# Editing a minibinder against a bacterial helix-turn-helix protein

The surface this binder covers is a patch of nonpolar side chains on helices, bordered by charged residues and a loop near the end of the chain. It belongs to the target, a bacterial DNA-binding helix-turn-helix protein.

Target sequence: MTNKNDCGKLKLTKKEEGEILNNRIEEYRKPLGLSQHRLGKKIGISRVSINKIETGKTIPTLKIANDIANALGVCMYQIFDLDGTGEYRCNNCDCGYS

Starting binder, 86 residues: SPDSLRVSVEYKSQDRAIISLADRRRGREYRALVELEDDRIRFLMLARREGDGEAEPIPFSSASLAARKALYAAARRVLREMLARQ

Predicted starting complex, target first:
């Protein structure tokens, strides 16, 4: 028996989780008093769609991601972990910078 | 003192908080989402609400000087409190 079971578990876990786009949508909508329903209404998609995006069940299209960012008044890099680092920073803008 | 800005803080986690400023004279409220990053506070987003209207995201530069100073002062207190809990 090889150690592929452990490597397979690592790859399987990483692969099955690797299609998740981590985000901070809830953290940014709450100070605005926006429910998932109202955020969806602002950008023309359903509450269910917002929930799936927020919980990582669906990766939004580029247009939808941008619409969410605009509704929340921040750039996409502050909201979505687009570079996989978990830093939520854009080197080319001063958004979110203190 | 006749300070029109009232400050409150809601801690969301070890490294996240919301700083609220109520400006009763002008009927407006600011809310700042902040994050602890190493030894400093990062402002993630600023919202402003006029009266009973909806809150809107605003650039930090759109806040009054008094509001910005109050936000920085509150952020320094938040920083010290978060670090003390580490």
């Amino acid at each position: 028996m090889t150690n592929k079971n452990d490597c397979g578990k690592l790859k399987l876990t990483k692969k099955e989780e690797g299609e998740i786009l981590n985000n901070r949508i809830e953290e940014y909508r709450k100070p605005l008093g926006l429910s998932q329903h109202r955020l969806g209404k602002k950008i023309g998609i359903s509450r269910v769609s917002i929930n799936k995006i927020e919980t990582g069940k669906t990766i939004p299209t580029l247009k939808i991601a941008n619409d969410i960012a605009n509704a929340l008044g921040v750039c996409m890099y502050q909201i979505f972990d687009l570079d996989g680092t978990g830093e939520y920073r854009c080197n080319n803008c001063d958004c979110g910078y203190s | 003192s006749p300070d029109s800005l009232r400050v409150s803080v809601e801690y969301k986690s070890q490294d996240r908080a919301i700083i609220s400023l109520a400006d009763r004279r002008r009927g407006r409220e600011y809310r700042a989402l902040v994050e602890l990053e190493d030894d400093r506070i990062r402002f993630l987003m600023l919202a402003r609400r006029e009266g009973d209207g909806e809150a809107e995201p605003i650039p930090f530069s759109s806040a009054s000087l008094a509001a910005r100073k109050a936000l920085y002062a509150a952020a320094r207190r938040v920083l010290r409190e978060m670090l003390a809990r580490q």

Initially, the binder's third and fourth strands lay L33, L44 and M45 against target Y28, while a loop covers target L32. Each candidate edits the current lead, the best binder so far. All structures and outcomes here are computed predictions, untested by experiment.

## Candidate 1

Q: Are S4G and K12L positive, negative or null for affinity?

A: Strongly positive, the prediction says, and this becomes the current lead. Binder loop residue K12 has no stable contact, whereas leucine rests against target E27. Binder E10 and I18 also gain contacts with target K30, and binder R16 with target R24. Removing a positive charge near that lysine may help, though the effect is not separated from S4G, which lies off the interface.

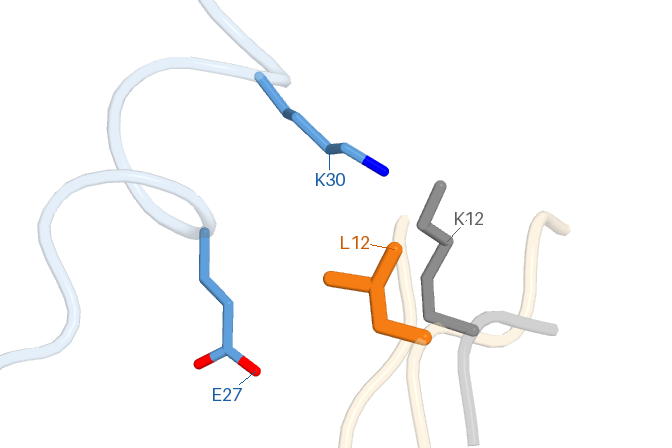
K12L with target E27 and K30, showing the old side chain in gray, the new in orange and target residues in blue. Only one of the repeated predictions is pictured each time, with dashes for its possible hydrogen bonds; the text goes by what most predictions agree on, which may be fewer bonds.

## Candidate 2

Q: Which binds more tightly, the R40G, A47V, E54D variant or the current lead?

A: The current lead, by a wide predicted margin. Binder loop residue E54 forms salt bridges with target R38 and K42, but the shorter aspartate keeps only the first. On the binder's fourth strand, position 47 still meets target P31 and L32, and position 40 stays free. Contacts with target L72 and V74 disappear. Lost reach, extra bulk or a strand loosened by glycine could each contribute.

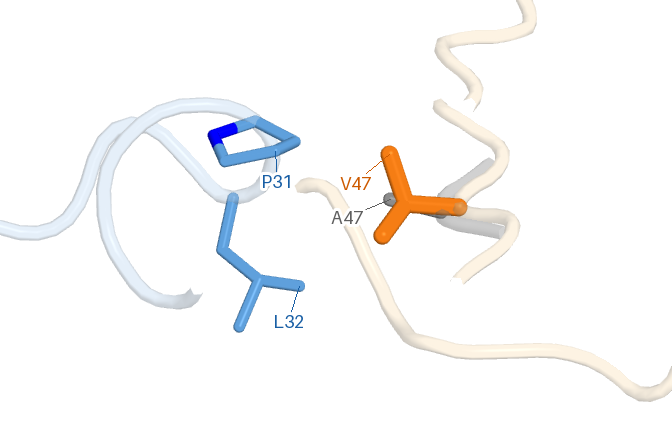
A47V with target P31 and L32.

## Candidate 3

Q: May I ask whether E37D with D38R is bad news for binding?

A: No, it is predicted to be good news, and both edits carry forward. Binder position 37, on the third strand, keeps its salt bridge to target R89 with a shorter acid. The neighboring loop position 38 has no lasting contact either way, so the contacts leave the gain unexplained.

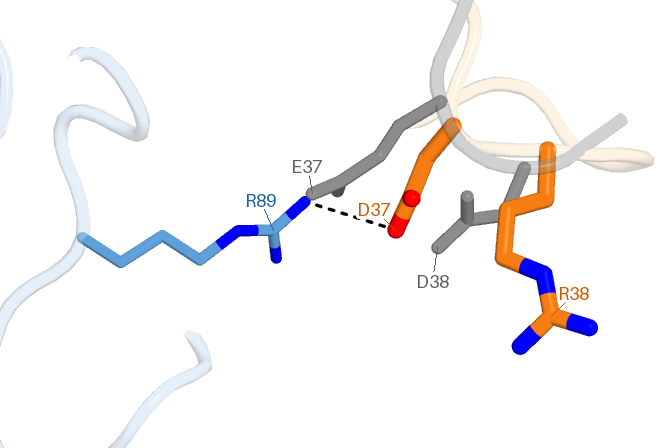
E37D and D38R with target R89.

## Candidate 4

Q: How do F43W and G53R rate for affinity?

A: Null, by prediction, so neither is kept. At position 43 on the binder's fourth strand, either aromatic ring lies against target Y97. The backbone hydrogen bond between these residues also survives, which may explain the tolerance. Binder loop position 53 remains uninvolved.

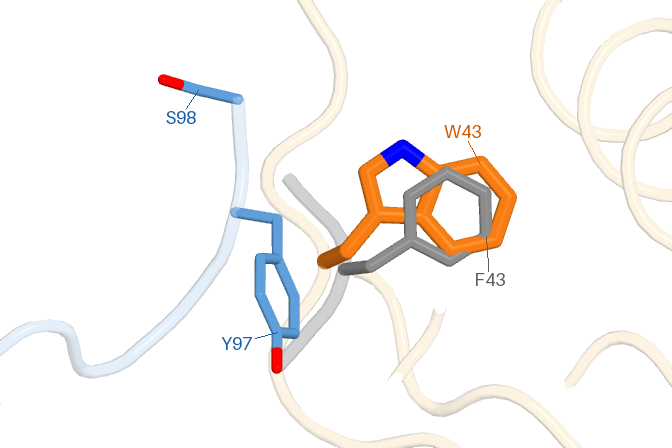
F43W with target Y97 and S98.

## Candidate 5

Q: Compare the R42L, I58M variant with the current lead: which binds more tightly?

A: The current lead is predicted to, by far. On the fourth strand, binder R42 lies against target R89 despite their like charges. Leucine only grazes that residue, and binder D37 loses its salt bridge to it, suggesting that the long arginine helps organize this corner. I58M also removes a faint loop contact with target Y97.

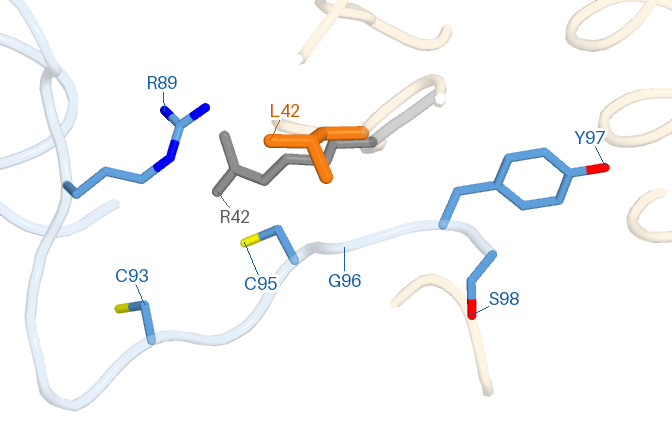
R42L with target R89, Y97 and nearby residues.

## Candidate 6

Q: Would E29V, E56R and A74V be bad news for binding?

A: Neither good nor bad is the prediction, and the current lead stays. Binder positions 29, on the third strand, and 74, on the helix, do not engage the target. Binder loop position 56 just brushes target L32 with either charge, so little changes at the interface.

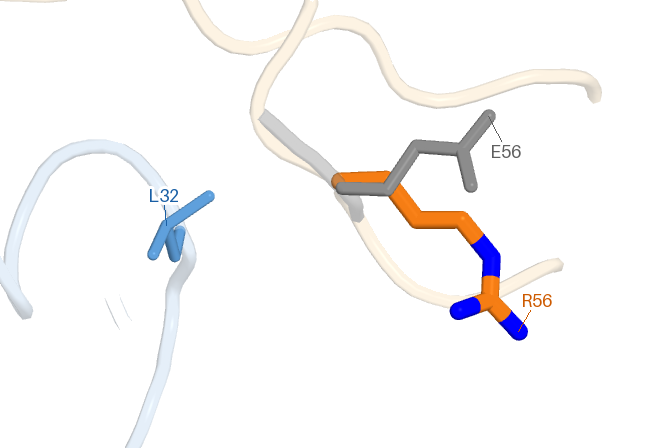
E56R with target L32.

## Candidate 7

Q: Are L46F, E54H and P59I positive, negative or null for affinity?

A: Negative, as computed, so they are dropped. Histidine at binder position 54 trades a salt bridge with target K42 for a hydrogen bond and packing with target R38. A mostly neutral ring may suit this basic patch less than an acid. The other edits remove light contacts with target Y97, while binder M45 parts from target V74, binder A47 from target L32, and binder R42 from target R89.

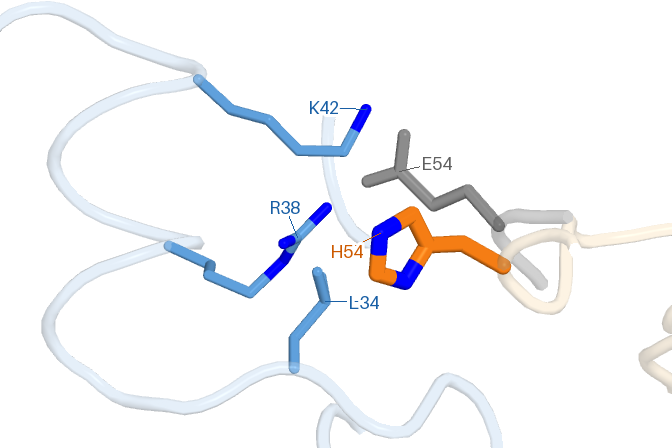
E54H with target L34, R38 and K42.

## Candidate 8

Q: Which holds the target more tightly, the E10M, L46H, E56K variant or the current lead?

A: The current lead is expected to, by a large margin, and the variant cannot be reliably placed on the target. Methionine cannot form the salt bridge that binder E10, on the first strand, makes with target K30. That is a plausible cause, since binder L46 and E56 only skim the target, but no edit is tested alone.

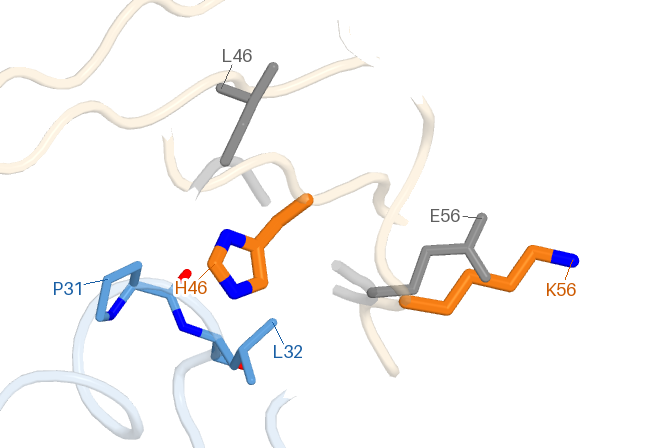
L46H and E56K, overlaid on the earlier design's pose, with target P31 and L32.

## Candidate 9

Q: May I ask whether E35D with L44I is bad news for binding?

A: Yes, very bad news in the prediction, with no dependable bound arrangement. In the current lead, binder E35 pairs with target R24, while binder L44 sits against target Y28 and makes a backbone hydrogen bond to target Q78. Aspartate may be too short for the salt bridge, and isoleucine, branching nearer the backbone, may fit poorly beside the tyrosine.

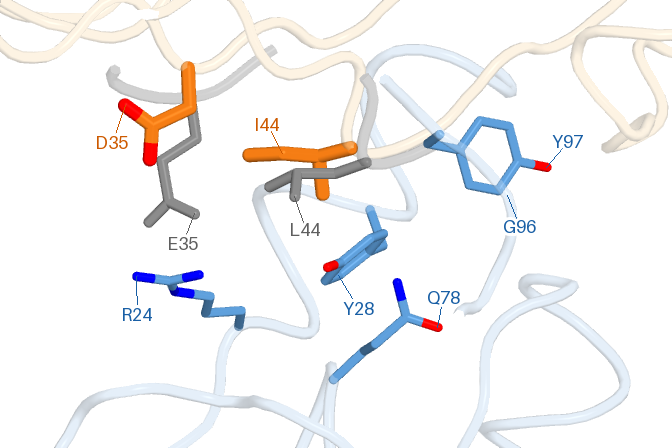
L44I and E35D with target R24, Y28 and Q78.

## Candidate 10

Q: How do L44I and A55V rate for affinity?

A: Strongly negative, as modelled, and the binder's placement is uncertain. Binder loop residue A55 nestles against target L32, where valine may be too bulky. A second loss involving L44I suggests that side-chain shape matters beside target Y28, although that edit again has company.

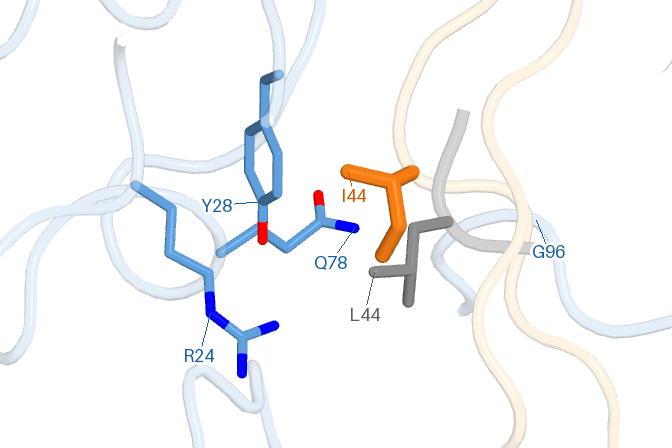
L44I with target R24, Y28, Q78 and G96.

## Candidate 11

Q: Compare the E10Q, L33D variant with the current lead: which binds more tightly?

A: The prediction heavily favors the current lead and finds no convincing fit for the variant. Binder L33 covers target E27 and Y28, so aspartate would replace nonpolar packing with a negative charge beside another acid. E10Q also removes the charge that pairs with target K30. Either could be costly.

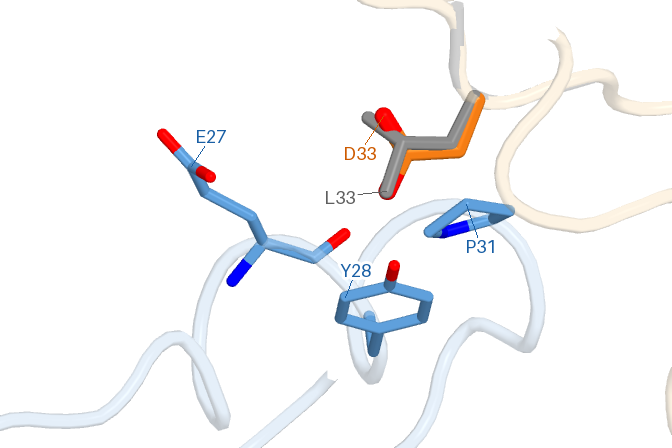
L33D, overlaid on the earlier design's pose, with target E27, Y28 and P31.

## Candidate 12

Q: Would E29V, K69R and Y72R be bad news for binding?

A: No, they are predicted to be good news, and this becomes the current lead. On the binder's helix, Y72R gives up a glancing contact with target S98, and none of the new side chains steadily meets the target. The contacts do not explain the improvement.

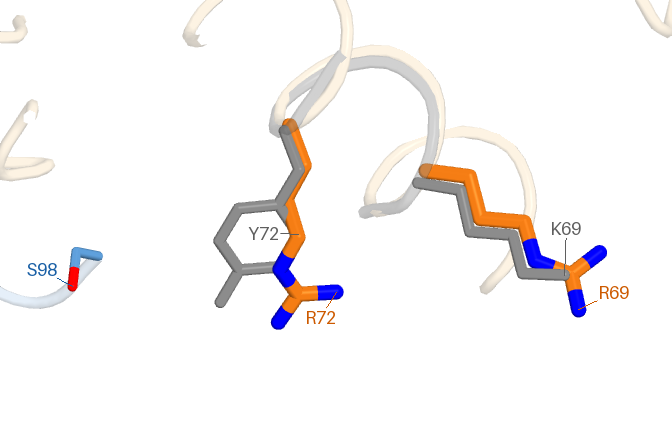
Y72R and K69R with target S98.

## Candidate 13

Q: Are L44I, M45D and E56D positive, negative or null for affinity?

A: Strongly negative, by prediction, with no trustworthy placement. Binder M45 lies among target Y28, P31, L32 and V74, a largely nonpolar site where burying aspartate is probably expensive. L44I is already suspect, and binder position 56 is peripheral, but their shares cannot be separated.

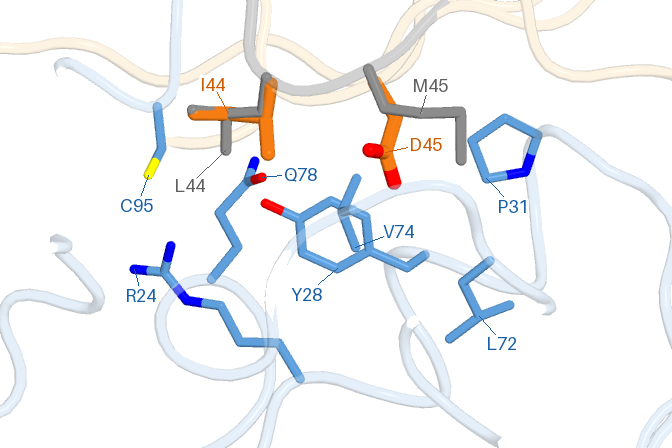
M45D and L44I, overlaid on the earlier design's pose, with target Y28, P31, V74 and Q78.

## Candidate 14

Q: Which binds more tightly, the R42I, A55T variant or the current lead?

A: The current lead, by a large computed margin. Isoleucine at binder position 42 hardly reaches target R89, much as with leucine. Binder T55 still meets target L32, but binder A47 loses target P31 and L32, and binder E54 loses its bridge to target K42. Either edit might shift how the binder sits.

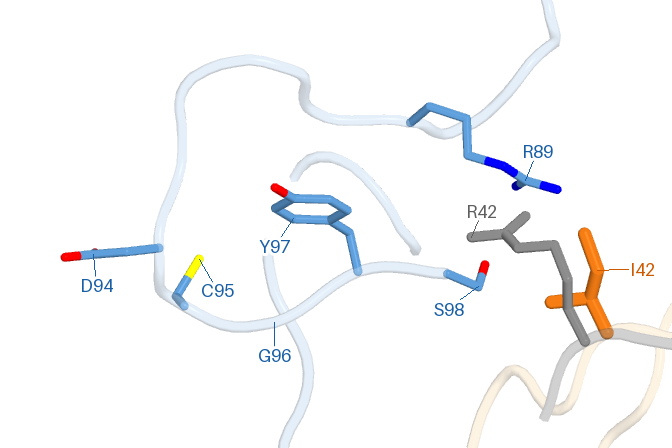
R42I with target R89, S98 and nearby residues.

## Candidate 15

Q: May I ask whether Q14N, A22D and E56R are bad news for binding?

A: No, predicted binding is about the same, and they are not kept. Binder positions 14, in a loop, and 22, on the second strand, have no regular target partner. Arginine at binder position 56 again only brushes target L32, as glutamate does.

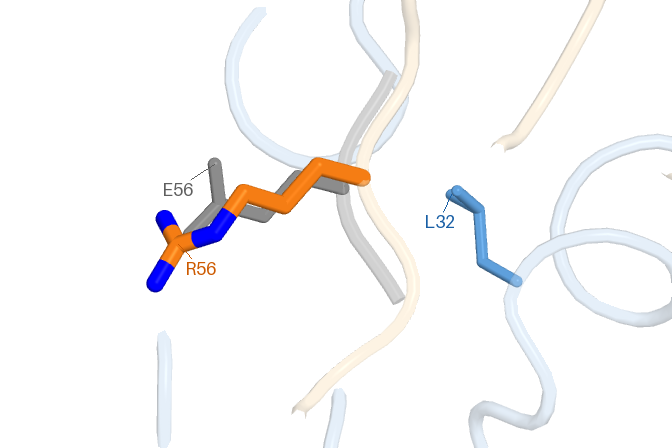
E56R with target L32.

## Candidate 16

Q: How do L33M, R42E and M45E rate for affinity?

A: Strongly negative, as computed, and no reliable complex emerges. M45E, like M45D, would push a charge into the nonpolar site around target Y28 and V74. L33M alters packing against target E27 and Y28, and any attraction that R42E offers target R89 is apparently not enough to rescue the combination.

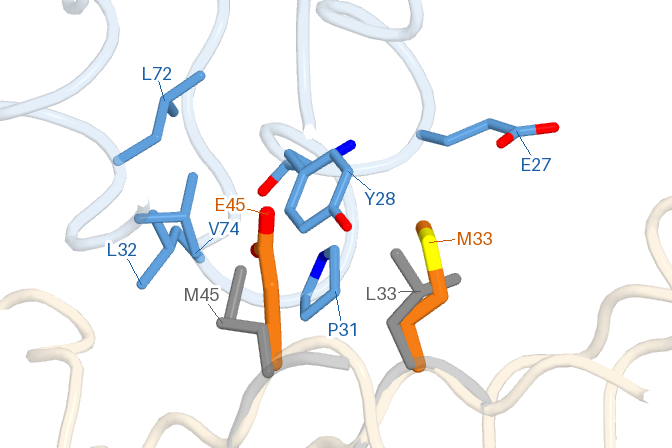
M45E and L33M, overlaid on the earlier design's pose, with target E27, Y28, P31, L32 and V74.

## Candidate 17

Q: Compare the A22D, E81A variant with the current lead: which binds more tightly?

A: Neither; they look equivalent in the prediction, and the current lead stays. Binder strand position 22 and helix position 81 make no sustained target contact before or after, which fits the lack of change.

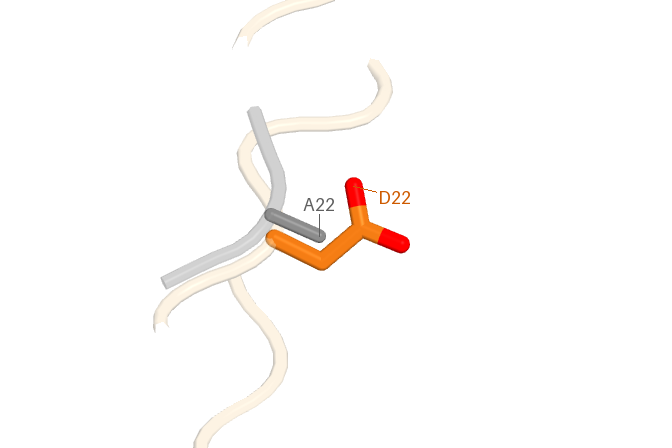
A22D, with no target residue near enough to draw.

## What this target wants from a binder

The best design overall is candidate 12, predicted to be far better than the start, with a confidently modelled interface. It carries S4G, K12L, E29V, E37D, D38R, K69R and Y72R.

Final sequence: SPDGLRVSVEYLSQDRAIISLADRRRGRVYRALVELDRDRIRFLMLARREGDGEAEPIPFSSASLAARRALRAAARRVLREMLARQ

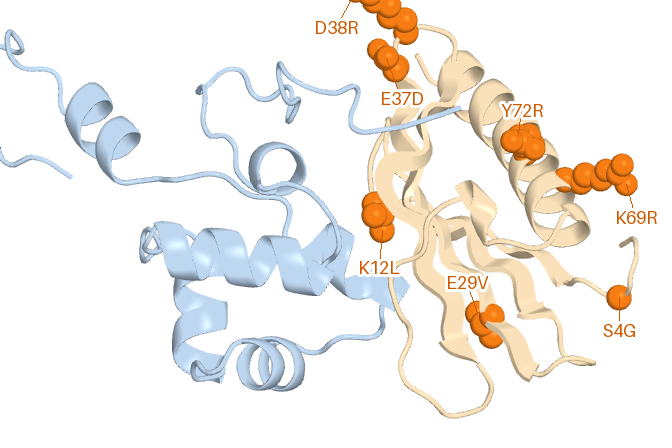
The whole final complex, with the target pale blue, the binder pale orange and side chains that differ from the start as orange spheres.

The predictions favor a nonpolar center, with binder L33, L44 and M45 around target Y28, and small alanines at binder positions 47 and 55 against target L32. Binder L12 extends the packing to target E27. At binder position 43, phenylalanine or tryptophan appears to suit target Y97.

Around this center, they favor acids facing the target's basic residues: binder E10 with target K30, binder E35 with target R24, binder D37 with target R89, and binder E54 with target R38 and K42. They also favor keeping binder R42 against target R89, despite the like charges.

Because the edits come in groups, lessons about single positions remain inferences. Within that limit, the predictions argue against acids at binder positions 33 and 45, isoleucine at 44, replacing the arginine at 42, and shortening or neutralizing the glutamates at 10, 35 and 54.